Interviewer: The target is the Stage 0 sporulation protein A homolog from the Terrabacteria group, with this sequence: MDFAQNAYKVLIVSSSDKFVRPMLDLLPEKMFNPIETASDVAQARRKLLEREFDIVIINSPLRDEFGTKLALDICQKSSAGVLLFVKAEHYSDIMSKVMQYGVLTISKPTSPSMIMQSVQMLCSTRERLRIMEKKNASVEEKIEEIRIINRAKCLLIEQLKMTESEAHRYIEKQAMDRCVTKRKIAENIILTYK

The starting minibinder is: SEEEVFEERKSEVKELLEPIKEIFGGEEPTEEQKNVMLQFVAIIRFHLRRMEAKSPEQSEEFQELFEILDEFEEMILSM

Predicted starting complex, target first:
């Protein structure tokens, strides 16, 4: 419910109404809103400066550039998911060159179901990876906290001849008595006996 | 514990991979479907590399995550 209520912001980059109109029909407004369009790379770059998008769909070739450099730039400079449509004759070559940089390449022509499944999976994968990134930042803090506390325990054992159990309880009691985190107590111990 | 934290990360990566095969893999995936599956593995790898760049002291732990992706990729190629 919560993140399903937030619509994905989409930019469609194409010089062809034959591409844009079916794509707009395929993307339900409930899930994809706003949907903005750009007719070439120059216009797309201007729109990208003005706002963030969750998904960028690029229909190569564009009139001013092929579109691969734009796709790579978006993936490397933002968290937007990038879907690059290419003609079958270019597909294998382009896919092999851009895949390692997180660009999803789709060969034209393809079915509406392949397009929708790819877009929905790209949005879902991107969202889950974003959550994982936020969670990993929290995990990194927890790992550092564990390392700091363990270092303080080692100092208490070495300098004050405590057992591990005694050092553990000492840190817990000091944190409780002073109404601060165990990390804060451990940091003070490290500073004291460094 | 650090071990429990890393096992949770491995589980999260495996959970990202599960729907790829389910949605695109079917019983006999087409070449187009296999290519899309491989590209989603690459998308996950790309994001994990960006996370690793922000935490270079954990490079060995990220290597284990990349091995999970390598195994899944090999499975796709064998389909």
């Amino acid at each position: 419910m919560d993140f399903a209520q937030n619509a994905y912001k989409v930019l469609i980059v194409s010089s062809s109404d034959k591409f844009v109109r079916p794509m707009l029909d395929l993307l339900p407004e409930k899930m994809f809103n706003p949907i903005e369009t750009a007719s070439d790379v120059a216009q797309a770059r201007r729109k990208l400066l003005e706002r963030e998008f969750d998904i960028v769909i690029i229909n190569s070739p564009l009139r001013d550039e092929f579109g691969t450099k734009l796709a790579l730039d978006i993936c490397q400079k933002s968290s937007a998911g990038v879907l690059l449509f290419v003609k079958a004759e270019h597909y294998s070559d382009i896919m092999s060159k851009v895949m390692q940089y997180g660009v999803l390449t789709i060969s034209k022509p393809t079915s509406p179901s392949m397009i929708m499944q790819s877009v929905q999976m790209l949005c879902s994968t991107r969202e889950r990876l974003r959550i994982m990134e936020k969670k990993n930042a929290s995990v990194e803090e927890k790992i550092e906290e564990i390392r700091i506390i363990n270092r303080a325990k080692c100092l208490l054992i070495e300098q004050l001849k405590m057992t591990e159990s005694e050092a553990h309880r000492y840190i817990e009691k000091q944190a409780m008595d002073r109404c601060v985190t165990k990390r804060k107590i451990a940091e003070n111990i490290i500073l004291t006996y460094k | 514990s650090e071990e429990e934290v890393f096992e949770e990360r491995k589980s999260e990566v495996k959970e990202l991979l599960e729907p790829i095969k389910e949605i695109f893999g079917g019983e006999e995936p087409t070449e187009e479907q296999k290519n899309v599956m491989l590209q989603f593995v690459a998308i996950i790898r790309f994001h994990l590399r960006r996370m690793e760049a922000k935490s270079p002291e954990q490079s060995e732990e990220f290597q284990e995550l990349f091995e999970i992706l390598d195994e899944f990729e090999e499975m796709i190629l064998s389909m």

Designer: Every structure and effect here comes from computed predictions, not from measurement.

Interviewer: The first variant is Q39→W/S55→E/E57→N. Binder Q39 hydrogen-bonds to the target's Y91 and T105 backbone and lies against M95, M99, L104 and T105. In a binder loop, S55 and E57 sit near target E140. What happens?

Designer: Predicted affinity decreases sharply, so the starting design remains the baseline. W39 reaches target M121, L122 and T125 and bonds to the G102 backbone, but both original hydrogen bonds disappear. E55 puts a negative charge against target E140, while N57 only grazes R147. Either the lost bonds or the repulsion could contribute.

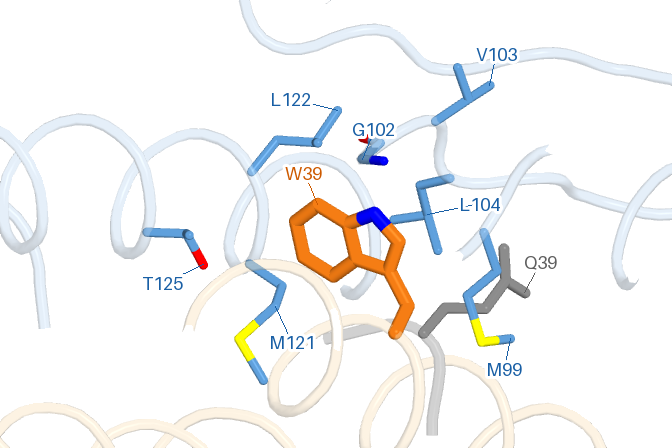
Q39→W, with the old side chain gray, the new one orange, and target residues including M99, L104 and M121 blue. Each close-up shows one of several predicted models, with close polar atoms joined by dashes; the description keeps to bonds found in a majority of the models.

Interviewer: On the binder's first helix, E12 touches target M132 and forms a salt bridge with K135. What does E12→I do?

Designer: It increases predicted affinity and becomes the baseline. I12 gives up the salt bridge but stays against target M132, and binder I43 gains contact with target L104. A hydrophobic side chain probably suits the neighbouring methionine better than a carboxylate does.

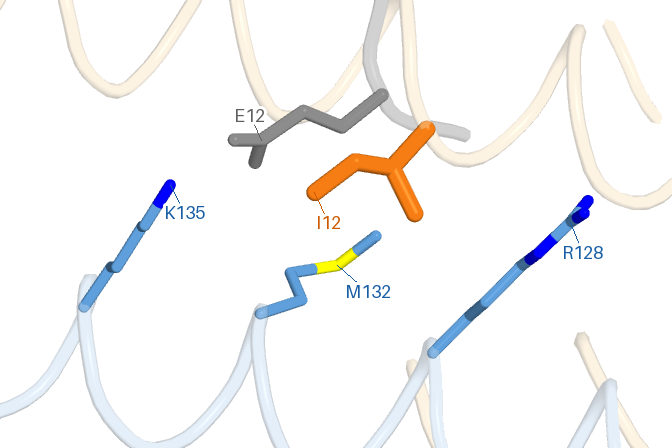
E12→I beside target R128, M132 and K135.

Interviewer: Next is E2→F/E8→P/F40→N. Binder E2 touches target I143, E8 pairs with target K135, and F40, on the second helix, rests against target L104, M121 and L122.

Designer: Predicted affinity decreases, and the baseline stands. F2 still touches target I143, but P8 loses the salt bridge. N40 keeps target M121 and hydrogen-bonds to T125 while leaving L104 and L122. Proline may disturb the helix, and asparagine may cover the hydrophobic patch poorly, but this variant cannot separate those effects.

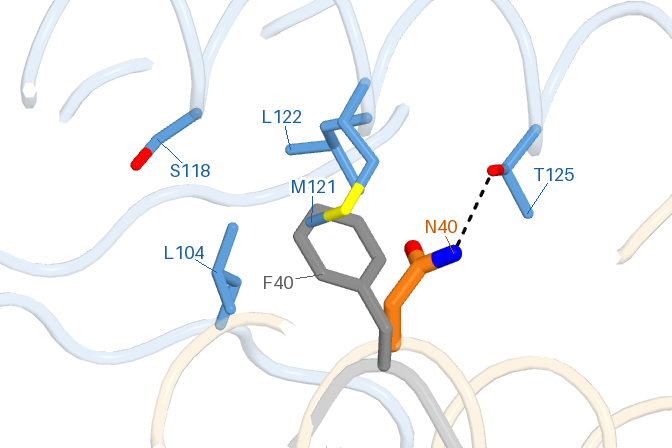
F40→N among target L104, M121, L122 and T125.

Interviewer: What about E8→Q alone, removing the charge that pairs with target K135?

Designer: Predicted affinity is essentially unchanged, so E8 stays. Q8 hardly reaches the lysine, which suggests that this salt bridge contributes little and that its loss is unlikely to explain the previous result.

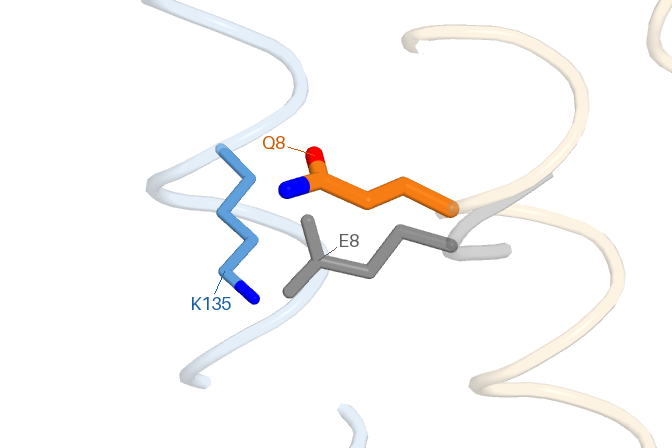
E8→Q next to target K135.

Interviewer: And F40→I, replacing the ring that lies against target L104, M121 and L122?

Designer: That decreases predicted affinity, and F40 is retained. I40 touches target M121 and T125 but misses L104 and L122, and binder N35 loses contact with target Y91 and M95. Hydrophobicity alone seems insufficient: isoleucine, like asparagine, apparently lacks the reach to span this patch.

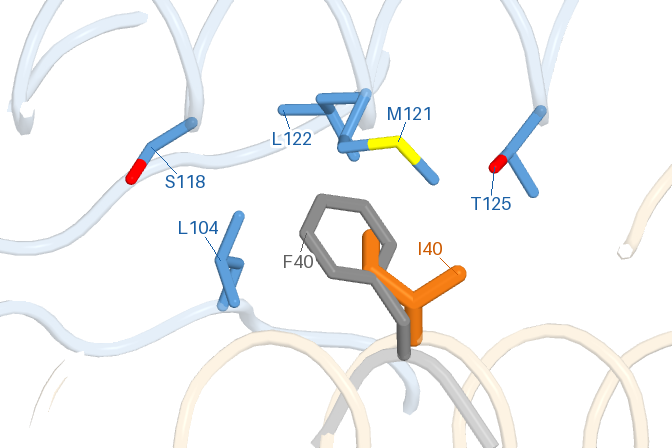
F40→I with target L104, M121, L122 and T125.

Interviewer: Q39→R changes the glutamine that bonds to target Y91 and T105 and nestles among M95, M99 and L104. How does it fare?

Designer: There is a large decrease in predicted affinity, so Q39 stays. R39 keeps both hydrogen bonds and still touches target M95 and L104, but loses its packing against M99 and T105. Those changes don't fully explain the size of the drop. One possibility is the cost of placing a longer, charged side chain in largely hydrophobic surroundings.

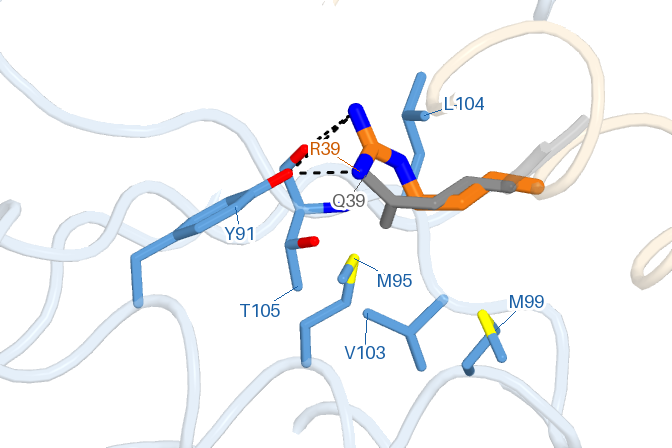
Q39→R amid target Y91, M95, M99, L104 and T105.

Interviewer: Now consider P19→E/I23→L/F46→Y. Binder P19 touches target M121, I23 meets target Q117 and M121, and F46 lies against target Y101 and G102.

Designer: Predicted affinity increases, and all three mutations join E12→I in the baseline. E19 and L23 both keep target M121, with E19 adding a hydrogen bond to S124 and L23 trading Q117 for Q120. Y46 extends the ring's contacts to target Q100, and binder E15 now forms a salt bridge with target R128. Removing proline may regularize the helix, and the added contacts may help, but no single mutation can take the credit.

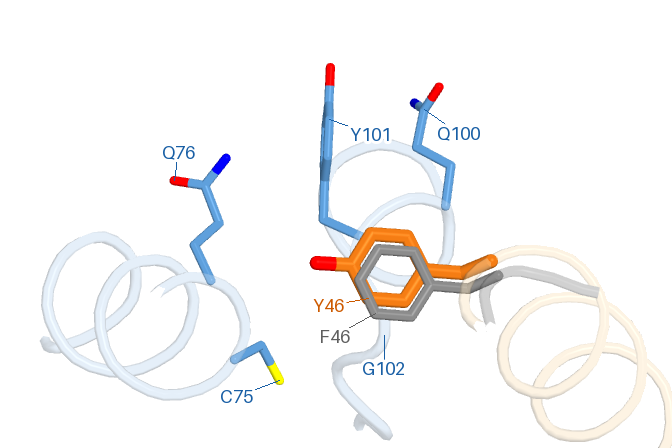
F46→Y near target Q100, Y101 and G102.

Interviewer: What comes of I20→M/F24→T/E57→N? Binder I20 touches target M121, F24 covers target M114, Q117 and M121, and E57 sits near the like charge of target E140.

Designer: A decrease in predicted affinity, so none is kept. M20 still meets target M121, but neither T24 nor N57 holds a lasting contact with the target. Losing the aromatic cover over two methionines is a plausible cause, though F24→T is not tested alone.

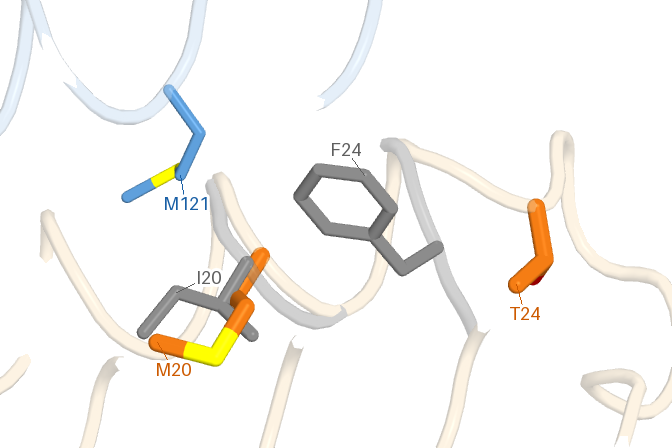
F24→T and I20→M near target M121, with the old binder laid onto the new pose.

Interviewer: E15→D shortens the binder side chain that pairs with target R128. What follows?

Designer: Predicted affinity holds about level, and the baseline keeps E15. D15 makes the same salt bridge, so the flexible arginine can probably accommodate either length of acidic side chain.

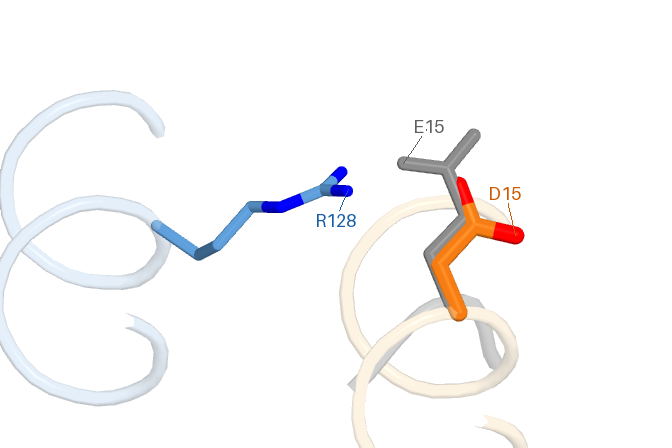
E15→D beside target R128.

Interviewer: Binder L48 leans on target M132. What happens with L48→R?

Designer: The mutation decreases predicted affinity and is dropped. R48 still touches target M132, while binder M51 loses target L129 and binder E19 gains a salt bridge with target R128. The contacts give no clear explanation, although a charged group may be unwelcome beside these hydrophobic residues.

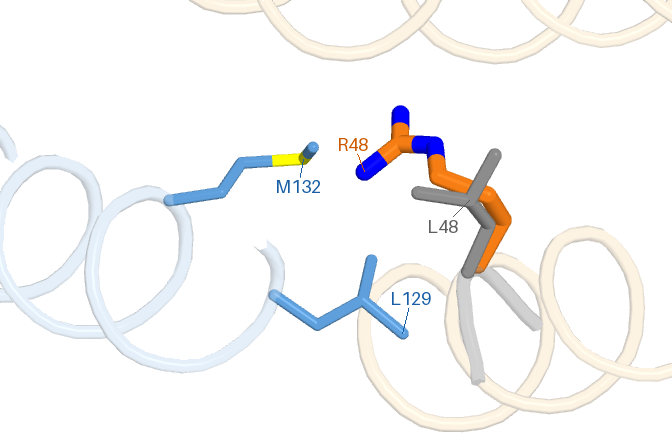
L48→R with target L129 and M132.

Interviewer: How about I44→F, where the binder's isoleucine only brushes target T125 and L129?

Designer: Predicted affinity stays about the same, so I44 remains. The ring settles against target M121 and T125, but binder L16 loses its own contact with T125. The new packing may simply replace what a neighbour already supplies.

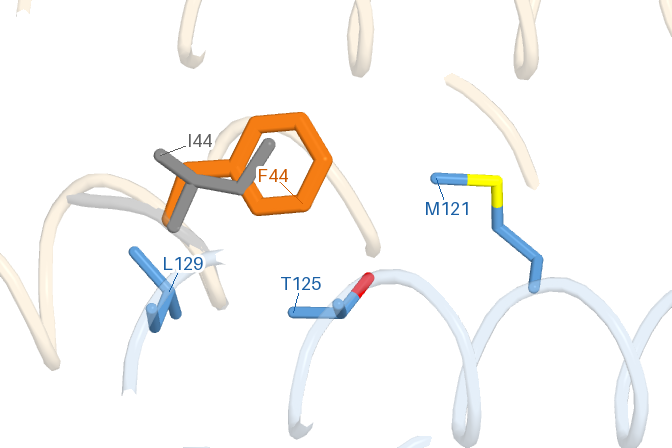
I44→F near target M121, T125 and L129.

Interviewer: Binder E32 hydrogen-bonds to target T110 and touches M114. What is the effect of E32→I?

Designer: There is no appreciable change in predicted affinity, and E32 stays. I32 loses the hydrogen bond and only skims target Y91 and M114. That bond probably adds little, perhaps because water can satisfy the same groups.

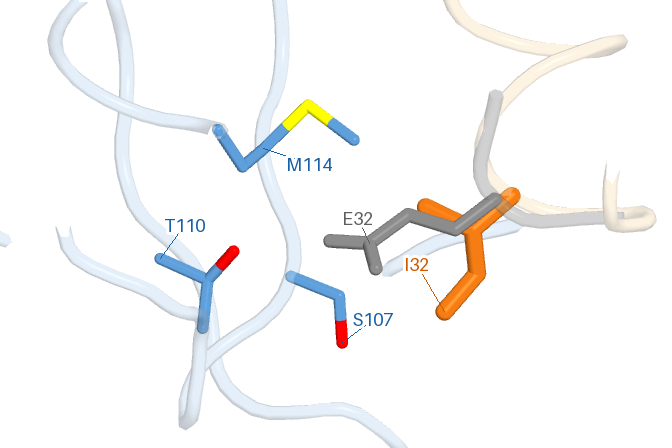
E32→I alongside target S107, T110 and M114.

Interviewer: Then comes N35→Q/E57→R/S78→A. Binder N35 touches target Y91 and M95, E57 is near target E140, and S78, on the binder's third helix, has no regular partner on the target.

Designer: Together they leave predicted affinity roughly where it is, and the baseline stands. R57 forms salt bridges with target E140 and E144 and touches I143, but also approaches the positive R147. Q35 loosens its contacts, and binder A78 still makes none. Gains and losses may cancel, or each may be small.

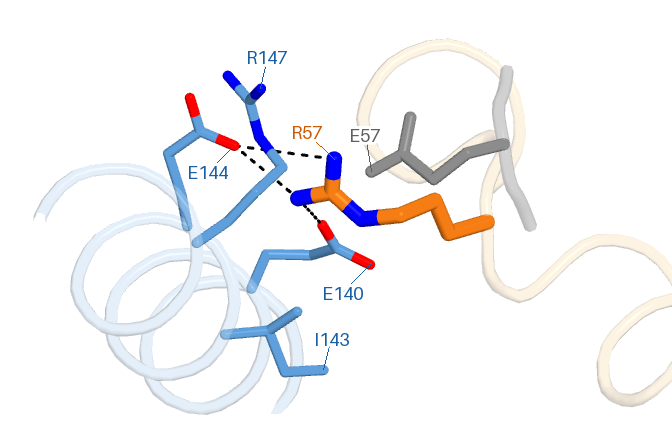
E57→R among target E140, I143, E144 and R147.

Interviewer: Binder R50 hydrogen-bonds to the backbone of target C75 and Q76. What does R50→Q do?

Designer: Predicted affinity is much the same, and R50 is retained. Q50 has no persistent contact with the target, so those backbone bonds appear dispensable.

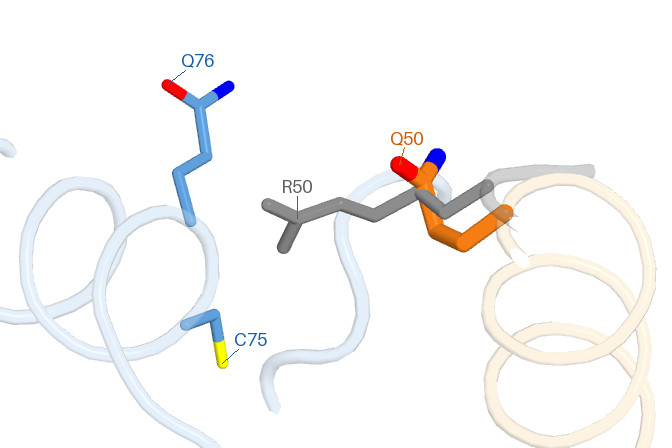
R50→Q near target C75 and Q76.

Interviewer: And E2→L/V5→I/Q39→T? Binder E2 touches target I143, V5 meets target V139, and Q39 bonds to target Y91 and T105 beside M95, M99 and L104.

Designer: Here predicted affinity decreases, so the baseline is unchanged. L2 shifts to target V139 and K142, and I5 keeps V139. T39 touches target M99, G102 and L104, but loses M95 and both hydrogen bonds. Threonine is probably too short to stand in for glutamine, although the other two mutations could contribute.

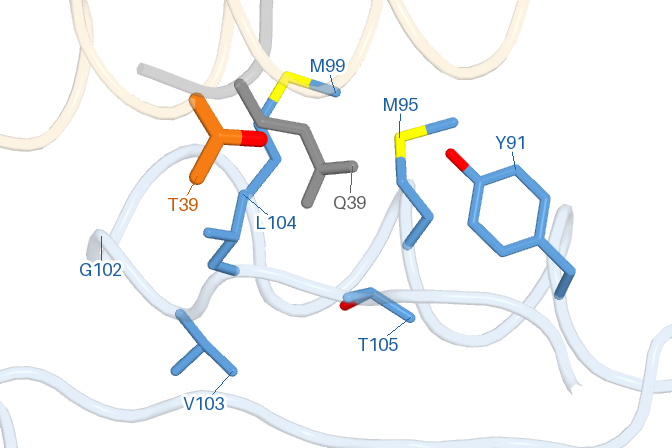
Q39→T amid target Y91, M95, M99, L104 and T105.

Interviewer: Binder R9 rests against target M132 and hydrogen-bonds to N136. How does R9→Y compare?

Designer: It makes little difference to predicted affinity and is not carried forward. Y9 lies against target M132 and K135 and bonds to the backbone of M132 and N136, while binder L16 and M51 both lose target L129. This looks like a roughly even exchange.

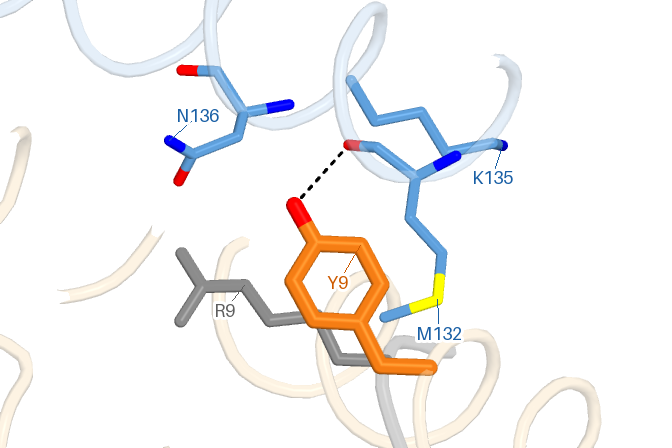
R9→Y beside target M132, K135 and N136.

Interviewer: Which design comes out best overall?

Designer: The one carrying E12→I/P19→E/I23→L/F46→Y, with a large increase in predicted affinity over the start and a confidently modelled interface. Its sequence is: SEEEVFEERKSIVKELLEEIKELFGGEEPTEEQKNVMLQFVAIIRYHLRRMEAKSPEQSEEFQELFEILDEFEEMILSM

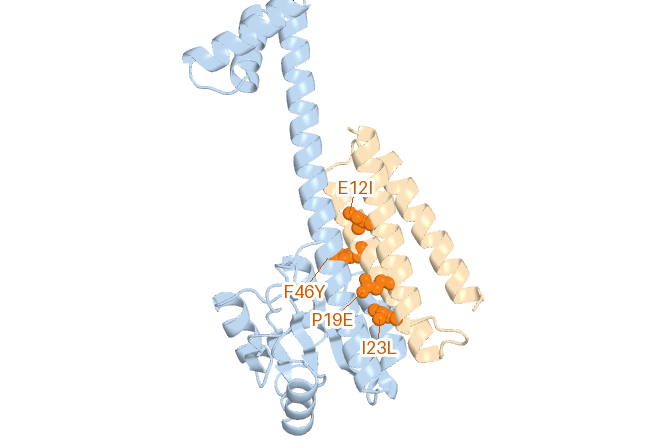
The whole final complex, with the target pale blue, the binder pale orange, and side chains that differ from the start as orange spheres.

Interviewer: So what does this target want from a binder?

Designer: The predictions favor two helices covering a methionine-rich surface. The clearest preferences are glutamine at binder position 39, bonding to target Y91 and T105 while touching M99, and phenylalanine at 40, spanning target L104, M121 and L122. Beside target M132, hydrophobic I12 and L48 do better than the charged alternatives tried. Binder E19, L23 and Y46 are favored as a set, and F24 is probably worth keeping over target M114 and M121.

The polar contacts at binder positions 8, 32 and 50 can each go with little predicted cost, and positions 9, 15 and 44 tolerate the replacements tried without benefit. What the predictions argue against is shrinking F40, putting arginine at 39 or 48, and, less certainly, using tryptophan or threonine at 39 or introducing proline into the first helix.